User: What surface does this nanobody cover on its target, a hemerythrin-like domain-containing protein from a Gammaproteobacteria bacterium?

Target: MPSLPFWTPRLSVGNALLDAQHITLLELSREMLRILADRPRNNEAIYVLLRDIAECYESHGELEEQVLALDGSAALYEHRRRAELIRTELREQLASAKENTTDRTALAAAVGAWIDHHIGELRSPLAGS

Starting nanobody: QVQLVESGGGLVQAGGSLRLSCAASGFTGRVFQEAWYRQAPGKEREWVAAIILGGRITKYADSVKGRFTISRDNAKNTVYLQMNSLKPEDTAVYYCYVWSRNNYWGQGTQVTVSA

Modelled complex:
């Protein structure tokens, strides 16, 4: 199971709204890892939570794109690329979860990777990072 | 249409308590986060506390951890912020926030903590 960071001010991107959404994404991801480790297995809970995570990433990504585009950030191109990779993986995992064919180890690894690439690497130009 | 109405603000001495309420109506979609933000004069609006997964997960800013409690009443569709051990630094306009596909804000309620 991947290890997810706890929120600290060091993870801030300098935008309080984006930061709060990052906190929600992080905590939803932590809950997914908890559910994936649960016994007995709860395929419905996996699907419902994964759907919420996917909707969150979509809504959050739209806001991030608006913030980055207004500042003319050089990071916008890379943000779009990373967001599309996450979105593509989410669609695949959602399809598996809907069909009750989830690979729990692969989903756990993907959840960790989404957080690392999105929260650990993304810096808003507003934060000066 | 979505409405968020805050109440419960006021003037209180340091060390005192207040309970803020946010009555929500008009939501038809999934709610990802219910939260309180605050904005002191001359400062940026900052996150204070949040409810995630309908109350199963709560999170707090370090500056209020242990003093503030966020909760909700599902029957009344209302979110609360219990604020104890208030400090002058807590003086701000407090805003209810909901993330549900879009970002929704209440109009705010003033909290003033006198020394």
């Amino acid at each position: 199971m991947p290890s997810l960071p706890f929120w600290t001010p060091r993870l801030s991107v300098g935008n309080a709204l984006l930061d709060a959404q990052h906190i929600t994404l992080l905590e939803l991801s932590r809950e997914m890892l908890r559910i994936l480790a649960d016994r007995p297995r709860n395929n419905e809970a996996i699907y419902v939570l994964l759907r919420d995570i996917a909707e969150c990433y979509e809504s959050h990504g739209e806001l991030e794109e608006q913030v980055l585009a207004l500042d003319g950030s050089a990071a916008l191109y890379e943000h779009r690329r990373r967001a599309e990779l996450i979105r593509t993986e989410l669609r695949e995992q959602l399809a598996s979860a809907k069909e009750n064919t989830t690979d729990r180890t692969a989903l756990a690894a993907a959840v960790g990777a989404w957080i690392d690439h999105h929260i650990g690497e993304l810096r808003s130009p507003l934060a000066g990072s | 249409q979505v409405q968020l109405v805050e109440s419960g603000g006021g003037l209180v001495q340091a060390g005192g308590s207040l309970r803020l309420s946010c009555a929500a109506s008009g939501f038809t979609g999934r709610v990802f986060q219910e939260a309180w933000y605050r904005q002191a004069p001359g400062k940026e609006r900052e996150w204070v506390a949040a409810i995630i997964l309908g109350g199963r997960i709560t999170k707090y800013a370090d500056s209020v951890k242990g003093r503030f409690t966020i909760s909700r009443d599902n029957a009344k569709n209302t979110v609360y912020l219990q604020m104890n051990s208030l400090k002058p630094e807590d003086t701000a306009v407090y805003y209810c926030y909901v993330w549900s596909r879009n970002n929704y804000w209440g109009q705010g309620t003033q909290v003033t903590v006198s020394a």

Expert: It covers a mostly helical face, where nonpolar target residues such as L17, I23 and L28 lie among polar ones and the acidic E27, E31, D52 and E55. Every structure and outcome here is a computational prediction, with no experimental measurement behind it. Numbering runs sequentially along each chain, without an antibody scheme. Each step is compared with the best design so far, called the reference.

User: Is the Q33M variant a weaker or stronger partner for the target?

Expert: Stronger, by prediction. In CDR1, glutamine hydrogen-bonds to target T24 and the backbone of A20. Methionine gives up those bonds and rests against the same residues, suggesting that their methyl groups suit a flexible, nonpolar neighbour. Q33M joins the reference.

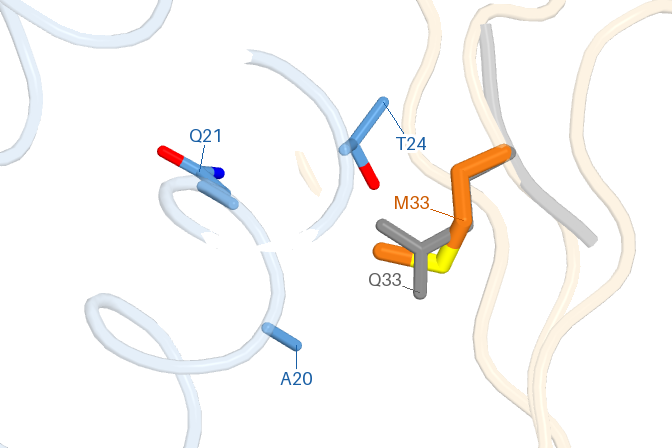
Q33M beside target A20, Q21 and T24, with the old side chain gray, the new one orange and target residues blue. The close-ups each come from a single predicted structure, whose polar contacts are dashed; the text follows the consensus of the predictions, so the two can differ.

User: Which better describes the K59H variant, a stronger binder than the reference or a weaker one?

Expert: A stronger binder, as modelled. This CDR2 position touches target I23 and E27 either way, but lysine's salt bridge to E27 becomes a hydrogen bond from histidine. A compact ring may hold that contact with less loss of flexibility. K59H is kept.

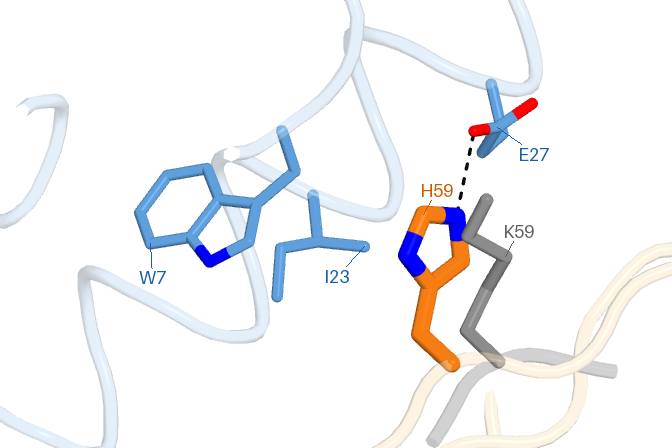
K59H with target W7, I23 and E27.

User: How do R30Y, R56Y and H59Y together affect recognition of the target?

Expert: Predicted recognition suffers greatly. Binder R30 in CDR1 and R56 in CDR2 lose their salt bridges to target D52 and E31, respectively. Y30 still leans on D52, while Y56 finds no lasting partner. Y59 keeps histidine's contacts and adds target W7. The lost charge pairs are a plausible cause, though this step cannot separate the mutations. None is kept.

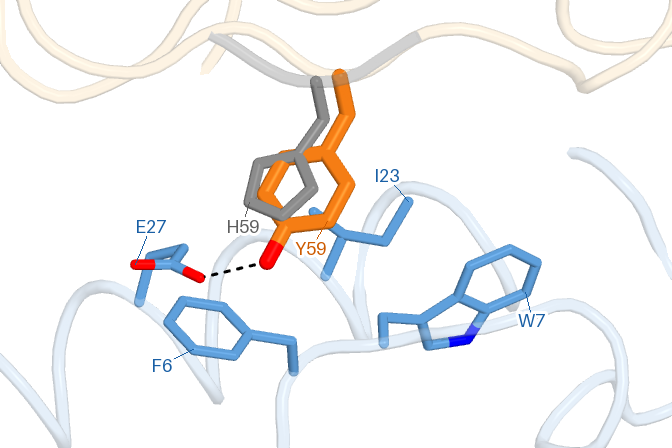
H59Y with target F6, W7, I23 and E27.

User: Where does the variant with R56F, W99F and S100G land relative to the reference?

Expert: Below it in the predictions. F56 cannot form arginine's salt bridge to target E31. In CDR3, F99 still meets target Q21, T24, C56 and H60, but loses tryptophan's packing and hydrogen bond with S59. G100 gains a backbone hydrogen bond to that serine, apparently too little compensation. The reference stands.

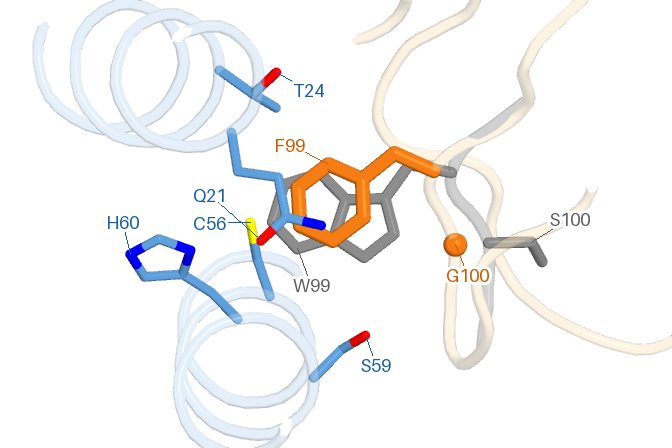
W99F and S100G with target Q21, T24, C56, S59 and H60.

User: Does L53I improve affinity for the target?

Expert: No, predicted affinity drops. Both side chains at this CDR2 position lie against target L28 and E31, so the contacts do not explain the difference. Isoleucine branches closer to the backbone and might fit the loop less comfortably. Leucine stays.

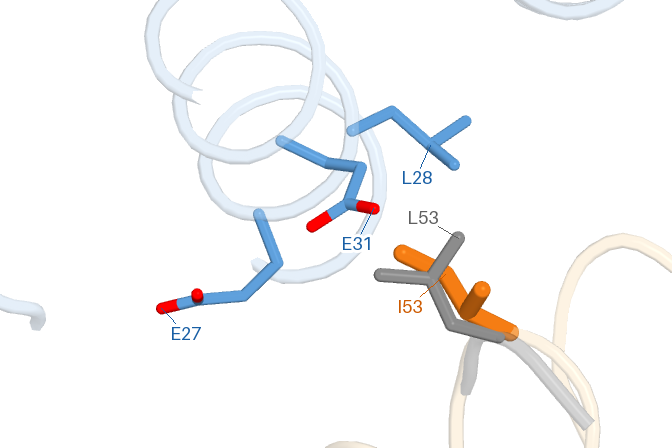
L53I with target E27, L28 and E31.

User: Do G29F, V31I and F32W make a weaker or stronger partner?

Expert: Stronger, the modelling suggests. All lie in CDR1, where positions 29 and 31 have no consistent target contact before or after. W32 keeps phenylalanine's contacts with target D52, E55 and C56 and extends to S59. Its broader ring may explain the gain, but its contribution is not isolated. All three mutations carry forward.

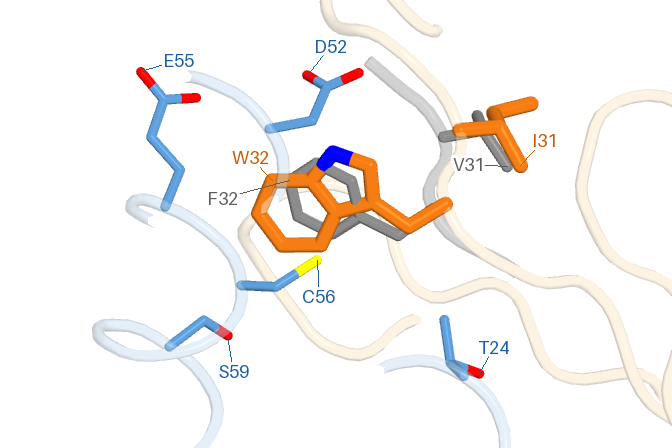
F32W and V31I with target D52, E55, C56 and S59.

User: Is the W32R variant better described as a stronger binder than the reference or a weaker one?

Expert: A far weaker one, by prediction. Arginine forms a salt bridge with target E55 and still touches C56, but lets go of D52 and S59. Meanwhile, binder R101 in CDR3 loses its own bridge to E55. The new charge seems merely to replace an existing pairing while sacrificing the ring's broad surface. W32 stays.

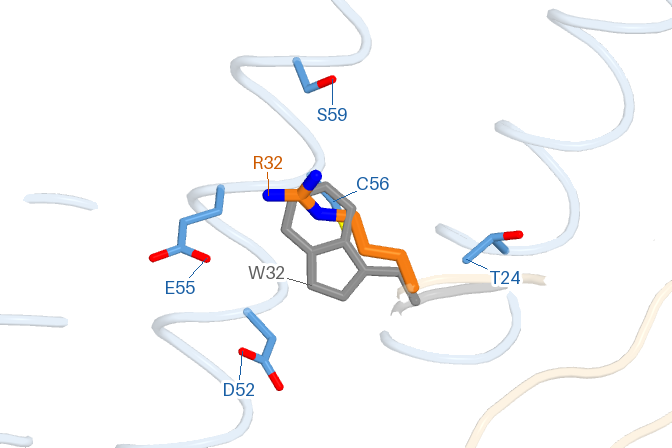
W32R with target D52, E55, C56 and S59.

User: What does F29R do to recognition?

Expert: Computed recognition looks essentially the same. Phenylalanine has no regular target contact, and arginine only grazes target E55. Binder R101 switches its salt bridge from target E55 to E62 and settles against S59, changes that may balance out. The reference keeps F29.

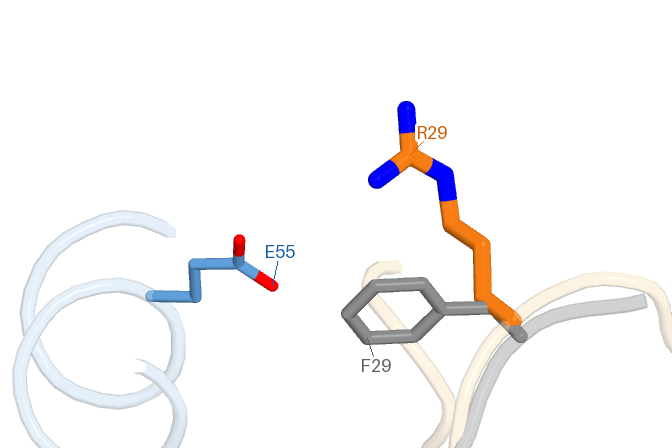
F29R with target E55.

User: Where does I57F land relative to the reference?

Expert: Far below it, as modelled. In CDR2, isoleucine touches target E27. Phenylalanine also reaches T24 and L28, but the nanobody shifts on the target. Binder R30 leaves target D52 for E55, and binder M33 moves from target A20 toward L17 and Q21. The ring probably makes room for itself by displacing better contacts, and it is not kept.

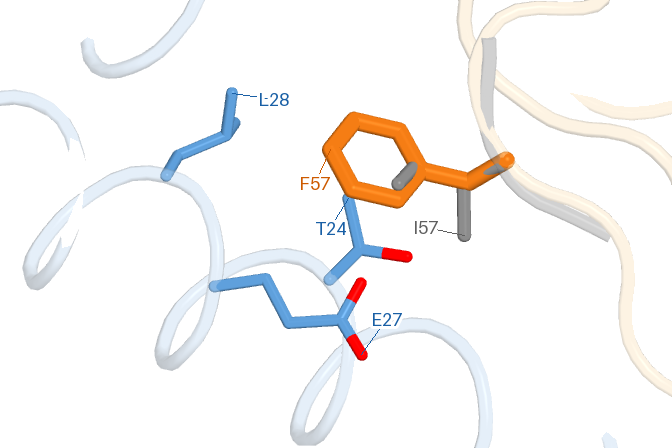
I57F with target T24, E27 and L28, the old binder laid onto the new pose.

User: Does M33F improve affinity?

Expert: No, computed affinity drops sharply. Phenylalanine meets target A20 and T24 just as methionine does, but binder W32, Y37 and I52 lose contact with target D52, L17 and I23, respectively. A rigid ring may prop the surfaces apart where methionine can bend to fit. M33 remains.

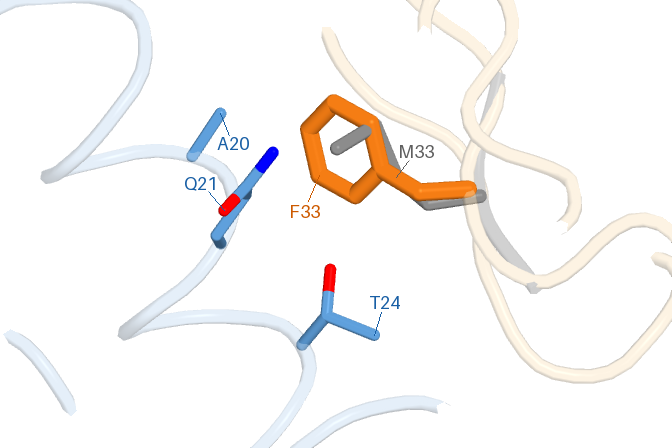
M33F with target A20, Q21 and T24.

User: Is the R30L variant a weaker or stronger partner?

Expert: Weaker, it appears from the prediction. Arginine lies along target D52 and pairs with its charge, whereas leucine scarcely reaches it. Binder W32 loses its contact with that aspartate too. This suggests that a long, positive side chain helps seat CDR1, and the reference retains R30.

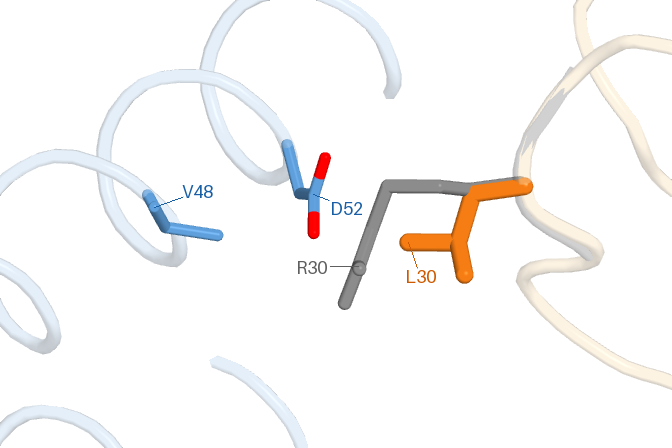
R30L with target V48 and D52.

User: Which describes R56Y on its own, a stronger binder or a weaker one?

Expert: A weaker one in the model. Arginine's salt bridge to target E31 disappears, and tyrosine makes no stable contact in return. Arginine also sits near the positive target R34, but the attraction seems to outweigh that repulsion. R56 stays.

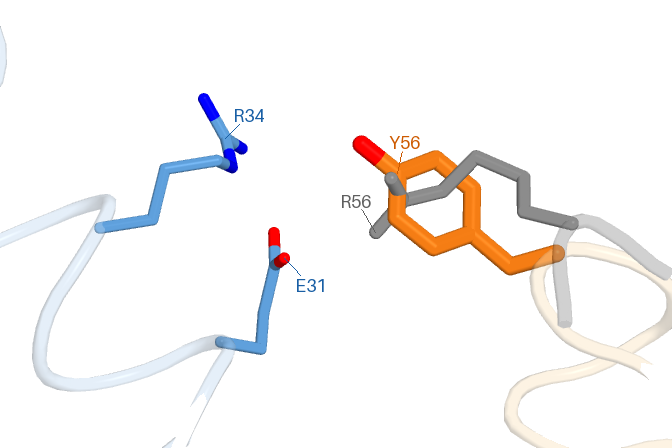
R56Y with target E31 and R34.

User: How do I52L, L53M and N103D affect recognition?

Expert: Recognition is predicted to suffer. In CDR2, I52 touches target I23, T24 and E27, while leucine retains only T24. M53 preserves the contacts with target L28 and E31, and D103 in CDR3 preserves the hydrogen bond to target Q21. Binder W32 also slips off target D52. Reduced packing could be responsible, though no single mutation can be blamed. The reference is unchanged.

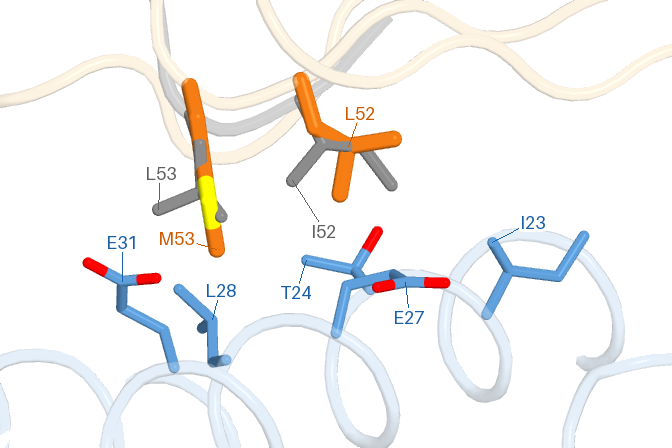
I52L and L53M with target I23, T24, E27, L28 and E31.

User: Where does the combination of F29Y, Y97Q and R101E land?

Expert: Far below the reference, by prediction. The variant cannot be placed reliably on the target, so its contacts are unknown. In the reference, F29 has no lasting partner, Y97 in CDR3 rests on target L17 and hydrogen-bonds to Q21, and R101 pairs with target E55. Removing the Y97 ring and putting a negative charge near E55 could both hurt. None carries forward.

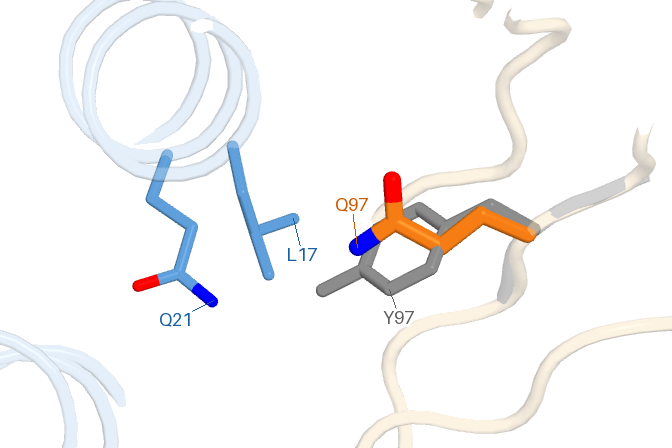
Y97Q with target L17 and Q21, the variant laid onto the earlier design's pose.

User: Does I52D improve affinity?

Expert: No, expected affinity falls steeply. Isoleucine's packing against target I23, T24 and E27 dwindles to a faint touch on T24, and binder H59 loses its hydrogen bond to E27. Aspartate offers little nonpolar surface and probably repels that glutamate. I52 stays.

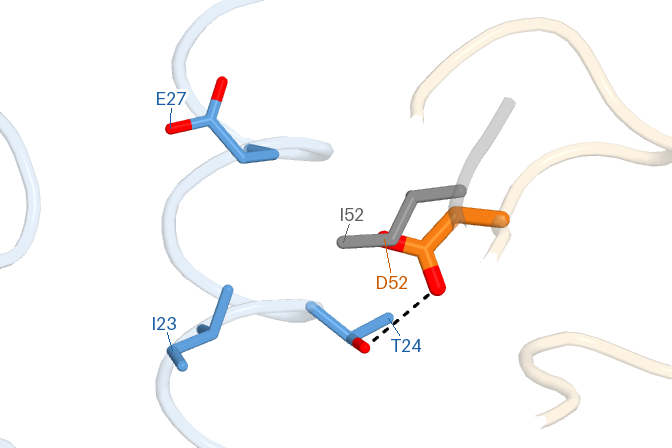
I52D with target I23, T24 and E27.

User: Do W32F, H59K and W99F make a weaker or stronger partner?

Expert: Much weaker, as computed. Binder F32 no longer reaches target S59, and F99 keeps its packing but cannot hydrogen-bond to that serine. Binder K59 touches target I23 without recovering its earlier bridge to E27. Binder Y37 and L53 also part from target A16 and E31, respectively. The losses are widespread and cannot be assigned to one mutation. The reference holds.

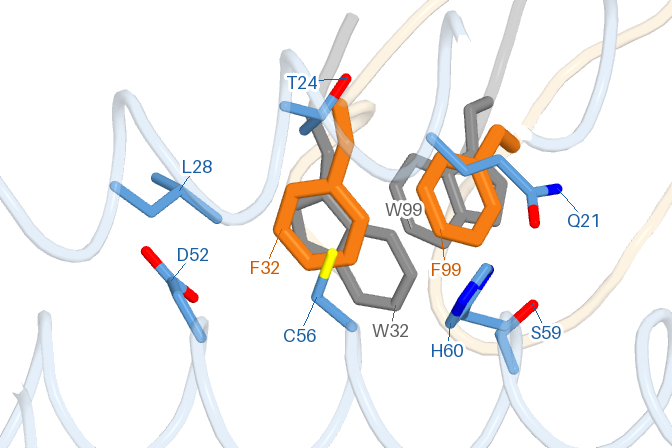
W99F and W32F with target Q21, T24, D52, C56, S59 and H60.

User: Is the Y97D variant a stronger binder than the reference or a weaker one?

Expert: A weaker one, by prediction. Tyrosine covers target L17 and hydrogen-bonds to Q21, while aspartate just brushes L17 and loses the bond. Binder R101 also loses its salt bridge to target E55. A short, charged side chain seems poorly suited to lying over leucine, and Y97 is retained.

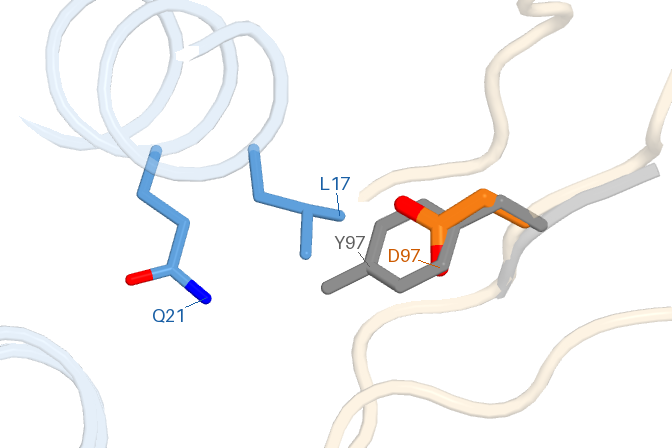
Y97D with target L17 and Q21.

User: Which design comes out best overall?

Expert: The one carrying G29F, V31I, F32W, Q33M and K59H. It is predicted to bind far better than the start, with a confidently modelled interface.

Its sequence: QVQLVESGGGLVQAGGSLRLSCAASGFTFRIWMEAWYRQAPGKEREWVAAIILGGRITHYADSVKGRFTISRDNAKNTVYLQMNSLKPEDTAVYYCYVWSRNNYWGQGTQVTVSA

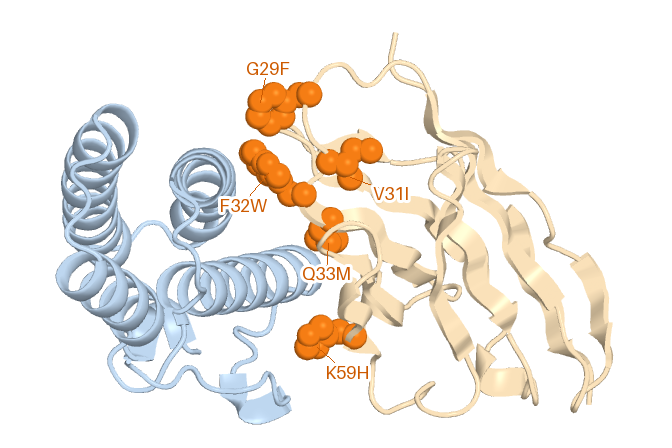
The whole final complex, with the target pale blue, the binder pale orange and side chains that differ from the start as orange spheres.

User: What does this target want from a binder?

Expert: The predictions favor closely fitted nonpolar side chains along the target stretch from A20 to E31: flexible methionine at binder position 33, isoleucine at 52 and 57, and leucine at 53. They favor tyrosine at 97 over target L17 and Q21, and broad tryptophan rings at 32 and 99 around target C56 and S59, although the evidence for W99 comes only from combined mutations.

Against the acidic residues, they favor binder R30 for target D52, R56 for E31 and a hydrogen-bonding H59 for E27. Binder R101 probably helps at target E55, while position 29 tolerates either phenylalanine or arginine.

They disfavor bulky rings at binder positions 33 and 57, acidic side chains at 52 and 97, and loss of the arginines at 30 and 56. An added contact or salt bridge can be a poor bargain when it displaces those already in place.